Editing a minibinder against a DUF2441 domain-containing protein

The target, a DUF2441 domain-containing protein from Eubacteriales: MITLSLKAKVSMSHLLLKETFDKFSFIEADITTFNRFTIDGFLQKDFFDEQPAEAHARWKDIREHCFRIIRGQRTPLNFKIVLSLAPSHFDAFLKKEQLTGFTAGDIQGLYLNFHYDGTDLHCITGTSLRTFTLDKSLEHAWDQYVRSFLLESDLDTSVSV

The starting binder, 63 residues long: SREEIERLEQLLRETYFQILPLQMDLKEAGGGRARAIRQRIRELRGTARAIEARLRILYAALQ

Folding the sequences together gives this model.
Amino acid sequence: MITLSLKAKVSMSHLLLKETFDKFSFIEADITTFNRFTIDGFLQKDFFDEQPAEAHARWKDIREHCFRIIRGQRTPLNFKIVLSLAPSHFDAFLKKEQLTGFTAGDIQGLYLNFHYDGTDLHCITGTSLRTFTLDKSLEHAWDQYVRSFLLESDLDTSVSV
Amino acid sequence: SREEIERLEQLLRETYFQILPLQMDLKEAGGGRARAIRQRIRELRGTARAIEARLRILYAALQ
Repeated sequence: MITLSLKAKVSMSHLLLKETFDKFSFIEADITTFNRFTIDGFLQKDFFDEQPAEAHARWKDIREHCFRIIRGQRTPLNFKIVLSLAPSHFDAFLKKEQLTGFTAGDIQGLYLNFHYDGTDLHCITGTSLRTFTLDKSLEHAWDQYVRSFLLESDLDTSVSV
Repeated sequence: SREEIERLEQLLRETYFQILPLQMDLKEAGGGRARAIRQRIRELRGTARAIEARLRILYAALQ
């Protein structure tokens, strides 16, 4: 787990206005403006004729809604937006990082936790496994993946913590 | 027409996209720069309201 300090203006633009994160799974949002708005990314299976392949919506389907909540007379007081690498990309990630001790089925989530406090924007990384392990290689690989991803998008200013 | 509606919807999104970065700039601005940013935001909000009003007319015409 690492905490990355982000260029707030640029990163908020990439998060809310651009397609940068659109292929990630959307887990949840908590946005405080004049009210507190909470959004659950878990798909309601009963809404669909055919069951969706993944349990959560993609950010591309939710981003505009979050932007509409945030746009207004003032910037938000705070927000938290939790994304994950989409499960359909777990195998490619494991192969790229040469993590032969893991399977996609072991992974519950590979998280990007965006936290805006009204001034600063951070990304806090996280991993969740369905089974216990002392092997930290997945967590370390994910931390490096997120840092590289944010650097390629020109969002990372420095590592905090 | 449907083409005009789609064009205006895109223009409206682009207009709102310009306001958020300015609001963030405003938090760090003072004096004349702050006044200039507030003026630009006011202009963009006026543009957005005009587009919304036009869209309402066009949507009603589809009824």

On the target, the site combines helical residues (A8, K9, M12, S13, L16, L17, E64, F67, I70), loop residues (R71 to P76, G118, T119) and Y116 on a strand. The binder meets it mainly with its first helix, joined by R45 from the second.

All structures and binding effects here are computed estimates, untested by experiment. Every edit is in the binder, and each mutant is compared with the parent sequence, the best design so far.

1. What does R13H/F17E/D25N do? Binder R13 grazes target E64, F17 rests on target L17 and F67, and D25 forms a salt bridge with target K9.

Result: The mutant ranks worse, with no reliable pose. Placing a charge against hydrophobic residues and removing the salt bridge may both contribute.

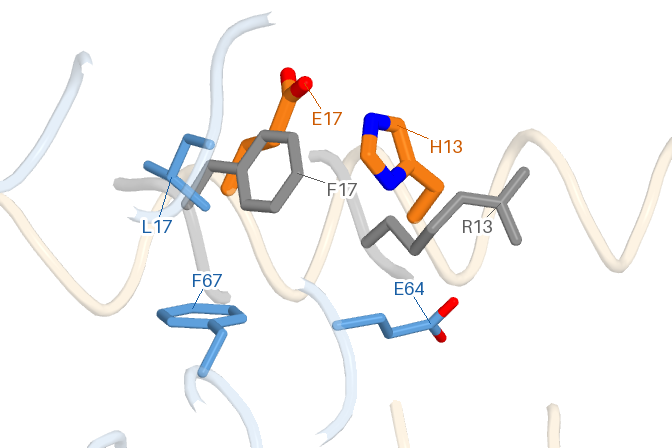
F17E and R13H beside target L17, E64 and F67, with old side chains gray, new ones orange and target residues blue. In every panel, a dashed line is a polar contact in that particular model; the text follows the consensus of the predictions, so the two can differ.

2. How does Y16F/Q23D/M24L fare? Binder Y16 lies against target F67 and R71, Q23 hydrogen-bonds to the target's G72 backbone, and M24 covers target A8, K9 and M12.

Result: It is predicted to be damaging, and its placement is uncertain. One possible cost is that aspartate cannot donate a hydrogen bond as glutamine does.

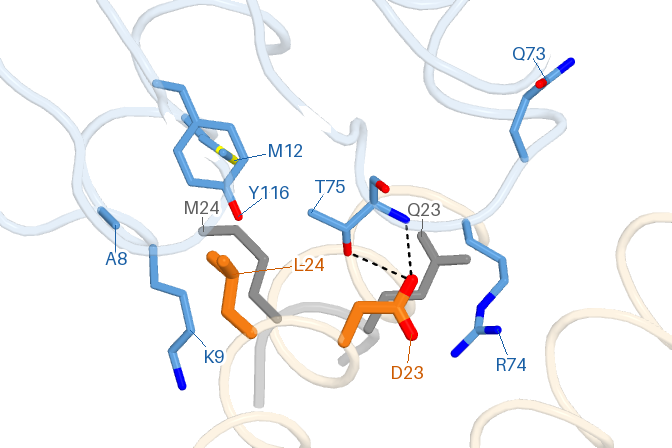
M24L and Q23D near target A8, K9, M12 and Q73 to T75.

3. What about Q23Y/M24D/D25E? These replace the binder's hydrogen bond partner for target G72 and two of its contacts with target K9.

Result: This ranks worse and cannot be placed with confidence. Aspartate is probably a poor match for the nonpolar target A8 and M12.

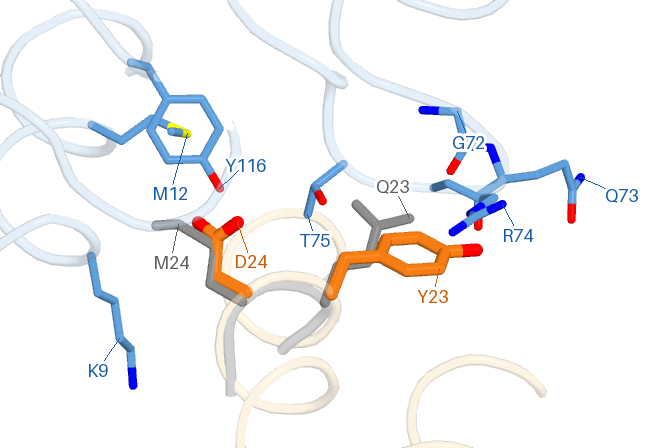
M24D and Q23Y overlaid on the parent's pose, near target K9, M12 and G72 to T75.

4. What follows from L20E/P21F/M24L? Binder L20 sits against target M12, F67 and I70, P21 touches target K9, and M24 lies on target A8, K9 and M12.

Result: The edits are predicted to be damaging, leaving no dependable pose. Burying glutamate among three hydrophobic side chains is a plausible penalty.

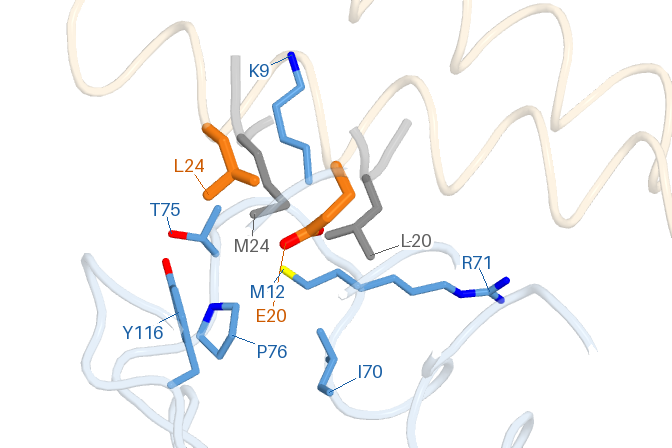
L20E and M24L near target K9, M12, I70 and T75.

5. How does Y16V/F17I/K27S compare? Both binder rings touch target F67, while K27 rests on target T75 and hydrogen-bonds to target Y116 and the G118 backbone.

Result: It ranks worse, and the binding mode is unresolved. The smaller side chains may fall short of their partners, and valine and isoleucine are branched close to the backbone, which restricts them in a helix.

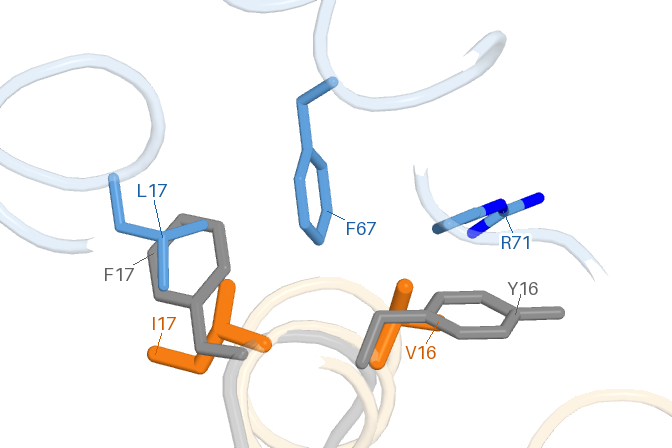
F17I and Y16V beside target L17, F67 and R71.

6. What happens with R13A/F17W/M24F? Binder R13 only brushes target E64, whereas F17 and M24 cover hydrophobic patches around target F67 and M12.

Result: The combination is predicted to be tolerated, ranking about level with the parent sequence, which is retained. Keeping both patches hydrophobic may help, but the pose is too uncertain to show it.

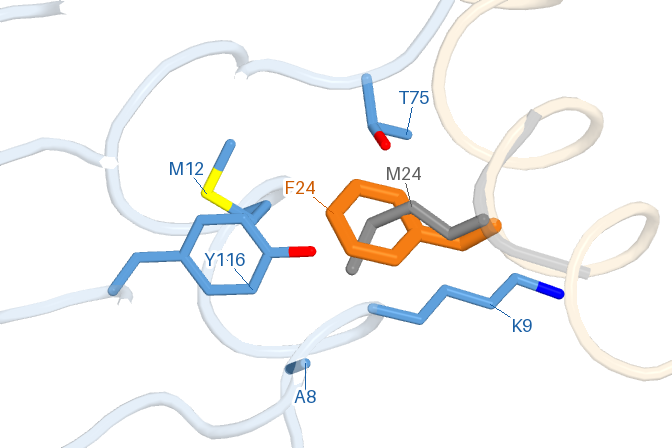
M24F near target A8, K9 and M12.

7. And R13H/Y16W/Q23S? The original binder residues respectively graze target E64, lie on target F67 and R71, and bond to the target's G72 backbone.

Result: The mutant ranks worse, without a trustworthy pose. Serine may be too short to reach the loop, though the other edits could matter as much.

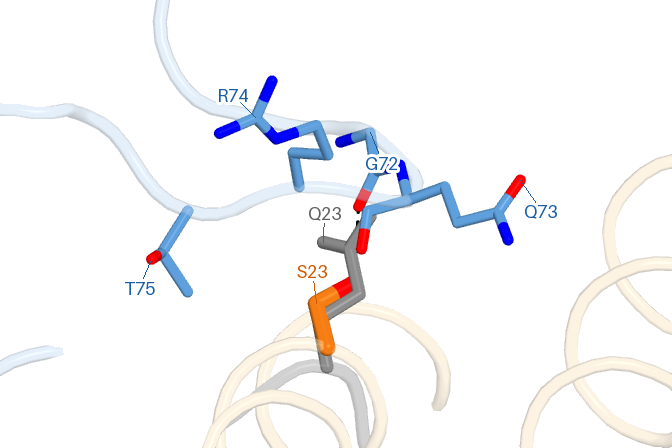
Q23S beside target G72 to T75.

8. What is the effect of R13G/F17W/Q23M? Binder R13 is near target E64, F17 contacts target L17 and F67, and Q23 bonds to target G72.

Result: It is predicted to be damaging, and no pose is convincing. F17W also appears in the tolerated mutant 6, so suspicion falls more on glycine, which destabilizes helices, and methionine, which lacks glutamine's hydrogen bond donor.

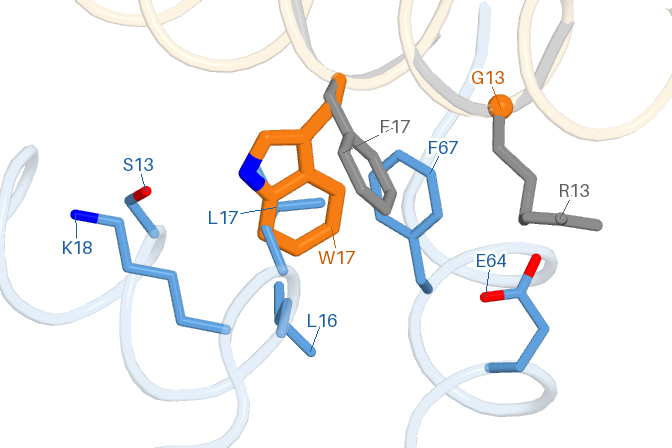
F17W and R13G overlaid on the parent's pose, near target L17, E64 and F67.

9. Where does F17N/L20V/R45V land? Binder F17 and L20 share target F67, while R45 bonds to the target's G72 backbone and leans on target Q73.

Result: It ranks worse, with its position on the target unclear. Less hydrophobic coverage and the loss of arginine's hydrogen bond are both possible causes.

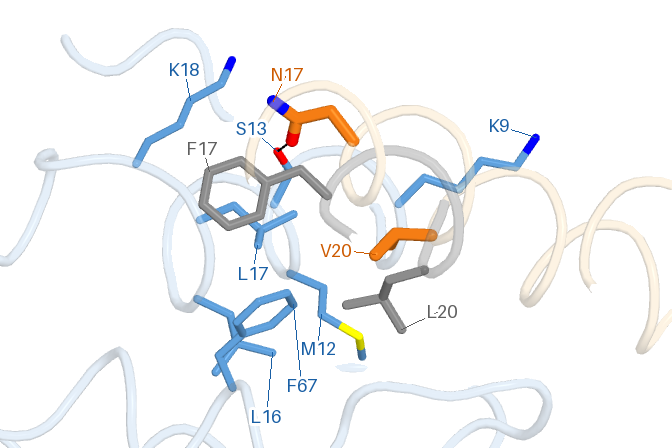
F17N and L20V near target M12, L17 and F67.

10. What does L20Q/Q23E/K27R bring? Binder L20 contacts target M12, F67 and I70; Q23 and K27 bond to the target backbone at G72 and G118.

Result: These edits are predicted to be damaging, and the modeled pose is unreliable. Position 20 turns polar and position 23 loses its donor, either of which might be responsible.

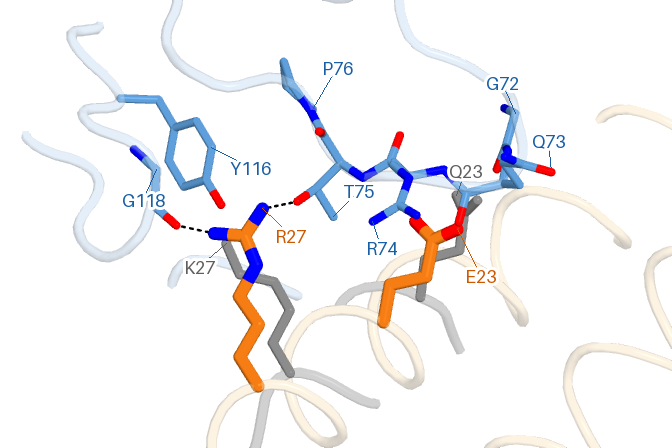
K27R and Q23E near target G72 to P76, Y116 and G118.

11. How does Y16R/M24H/K27D perform? Binder Y16 touches target F67 and R71, M24 covers target A8, K9 and M12, and K27 bonds to target Y116 and G118.

Result: It ranks worse and has no well-defined pose. Arginine could repel target R71, and aspartate cannot reproduce lysine's reach or hydrogen bonds.

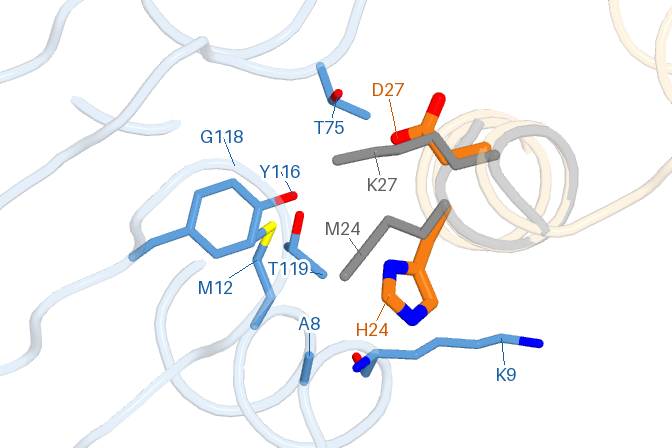
M24H and K27D overlaid on the parent's pose, near target K9, M12, Y116 and G118.

12. What comes of Q23F/K27L/R45K? All three original binder side chains hydrogen-bond to the target backbone, at G72 or G118.

Result: The set is predicted to be damaging, again with doubtful placement. Phenylalanine and leucine side chains cannot make these bonds, which may leave the target's loops without partners.

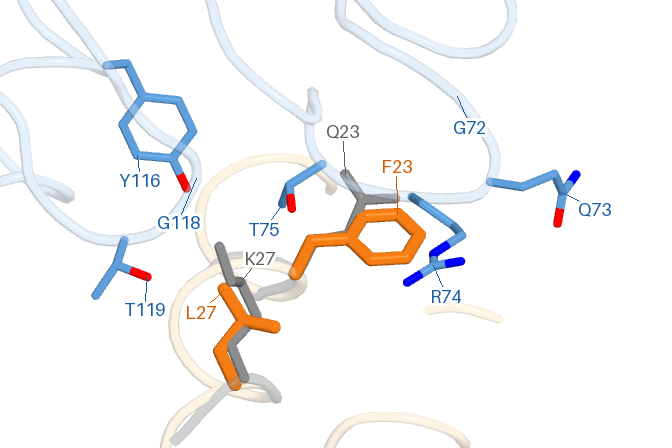
K27L and Q23F overlaid on the parent's pose, near target G72 to T75, Y116 and G118.

13. What does Y16H/F17M/G30R do? Binder Y16 contacts target F67 and R71, F17 contacts target L17 and F67, and G30, in a loop, has no lasting contact.

Result: The mutant ranks better and becomes the parent sequence. Binder H16 and M17 keep their predecessors' partners, and R30 makes no stable contact. A smaller ring and a flexible hydrophobic chain may fit more easily around target F67, but the contacts do not explain the gain or single out an edit.

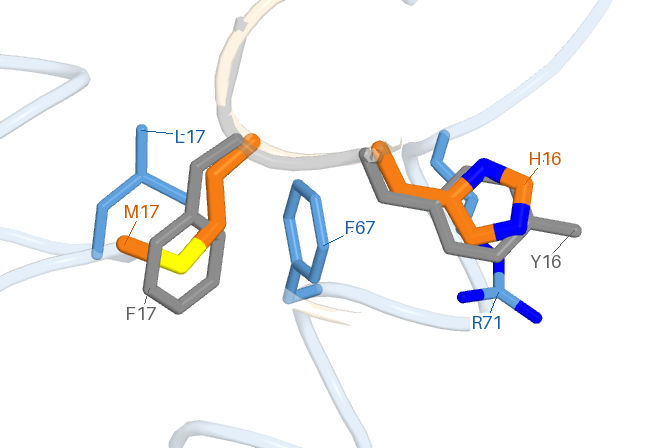
F17M and Y16H beside target L17, F67 and R71.

14. How does Q18K/P21E/A34R fare? Binder P21 touches target K9, while Q18 and A34 have no persistent target partners.

Result: It ranks far better, and all three edits pass into the parent sequence. Binder E21 still lies against target K9; K18 and R34 remain without steady partners. Binder M17 adds target M12 and S13, and R13 adds target L17. Meanwhile binder L20 leaves target F67, K27 loses its bond to target Y116, and R45 stops leaning on target Q73. Replacing proline may regularize the helix, and glutamate complements lysine's charge, although no salt bridge appears and P21E is never tested alone.

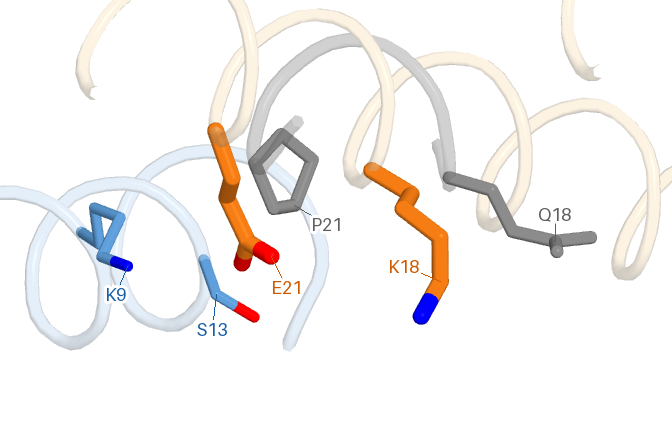
P21E and Q18K near target K9 and S13.

15. What about M17H/K27V/R45S? Binder M17 now spans target M12, S13, L17 and F67. Binder K27 bonds to the target's G118 backbone, close to the like-charged target R74, and R45 bonds to the target's Q73 backbone.

Result: The mutant ranks far worse, and its pose shifts. Binder H17 bonds to target S13 and touches target L17 and K18, but abandons target M12 and F67. Binder V27 rests on target T75, S45 has no steady partner, and H16 loses target R71. Binder I19 picks up target R71, while L20 trades target T75 for S13 and L16. These new contacts apparently cannot replace the lost hydrophobic coverage and two backbone bonds.

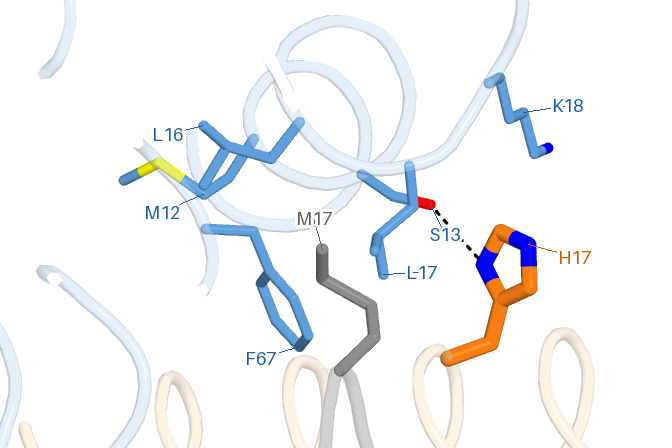
M17H among target M12, S13, L17, K18 and F67.

16. What happens with E21M/Q23Y/E28T? Binder E21 touches target K9, Q23 bonds to the target backbone at G72 and Q73 and rests on target R74, and E28 has no regular partner.

Result: The edits are predicted to be damaging. Binder M21 still touches target K9, and T28 gains nothing. Binder Y23 lies along target Q73 and R74 and keeps only the Q73 bond, while R45 loses its own bond there. Fewer loop bonds and less negative charge near target K9 may account for the drop.

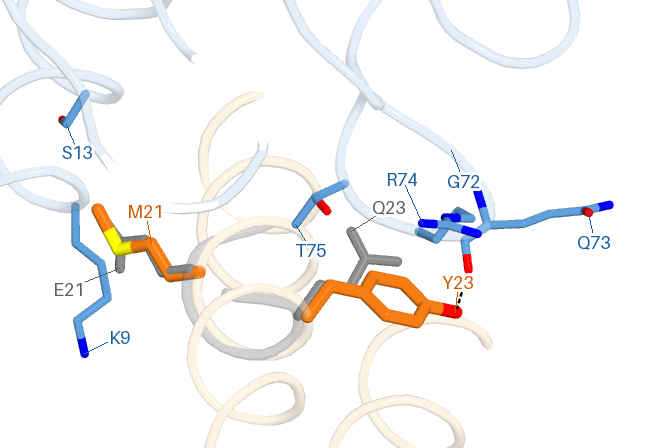
Q23Y and E21M near target K9 and G72 to T75.

17. How does E14R/M24W/E28R compare? Binder E14 skims target L17, M24 covers target A8, K9 and M12, and E28 makes no sustained contact.

Result: It ranks far worse. The edited positions keep the same contacts, and binder K27 even regains its bond to target Y116 and moves clear of target R74, so the contacts do not explain the fall. Tryptophan may be too bulky, or the two charge reversals may suit this lysine- and arginine-bearing site poorly.

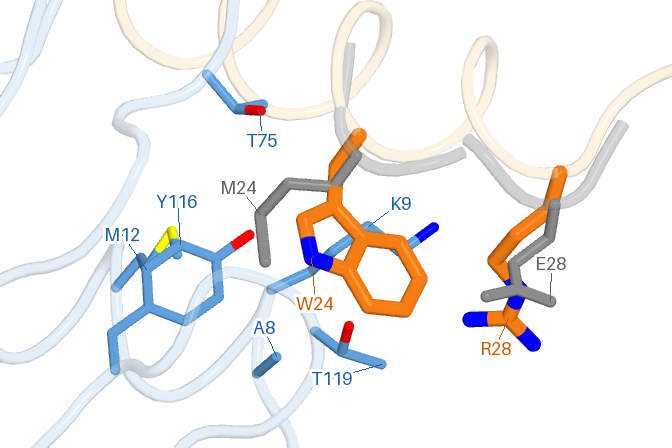
M24W and E28R near target A8, K9, M12 and Y116.

The best design overall is mutant 14, which carries Y16H/F17M/Q18K/P21E/G30R/A34R. It ranks far better than the start, and its interface is predicted with confidence.

Its sequence: SREEIERLEQLLRETHMKILELQMDLKEARGGRRRAIRQRIRELRGTARAIEARLRILYAALQ

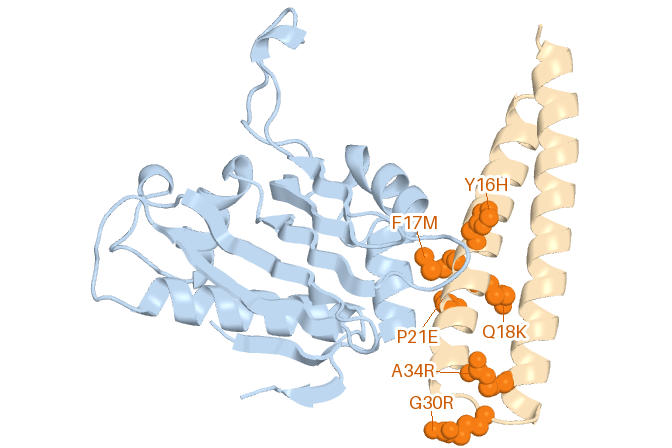
The final complex, with the target pale blue, the binder pale orange and side chains that differ from the start as orange spheres.

What does this target want from a binder? Since the edits come in threes, preferences at single positions are inferences. The predictions favor hydrophobic side chains at binder positions 17, 20 and 24: methionine at 17 across target M12, S13, L17 and F67, leucine at 20 against target T75, and methionine at 24 over target A8, K9 and M12. Beside these, histidine at 16 suits target F67 and R71.

Around that core, they favor acidic residues at binder 21 and 25 facing target K9, arginine at 13 pairing with target E64, and long hydrogen bond donors (binder Q23, K27 and R45) reaching the target backbone at G72, Q73 and G118. They weigh against polar or charged replacements at 17, 20 and 24, against removing those donors and, more tentatively, against proline at 21 or combining tryptophan at 24 with arginines at 14 and 28.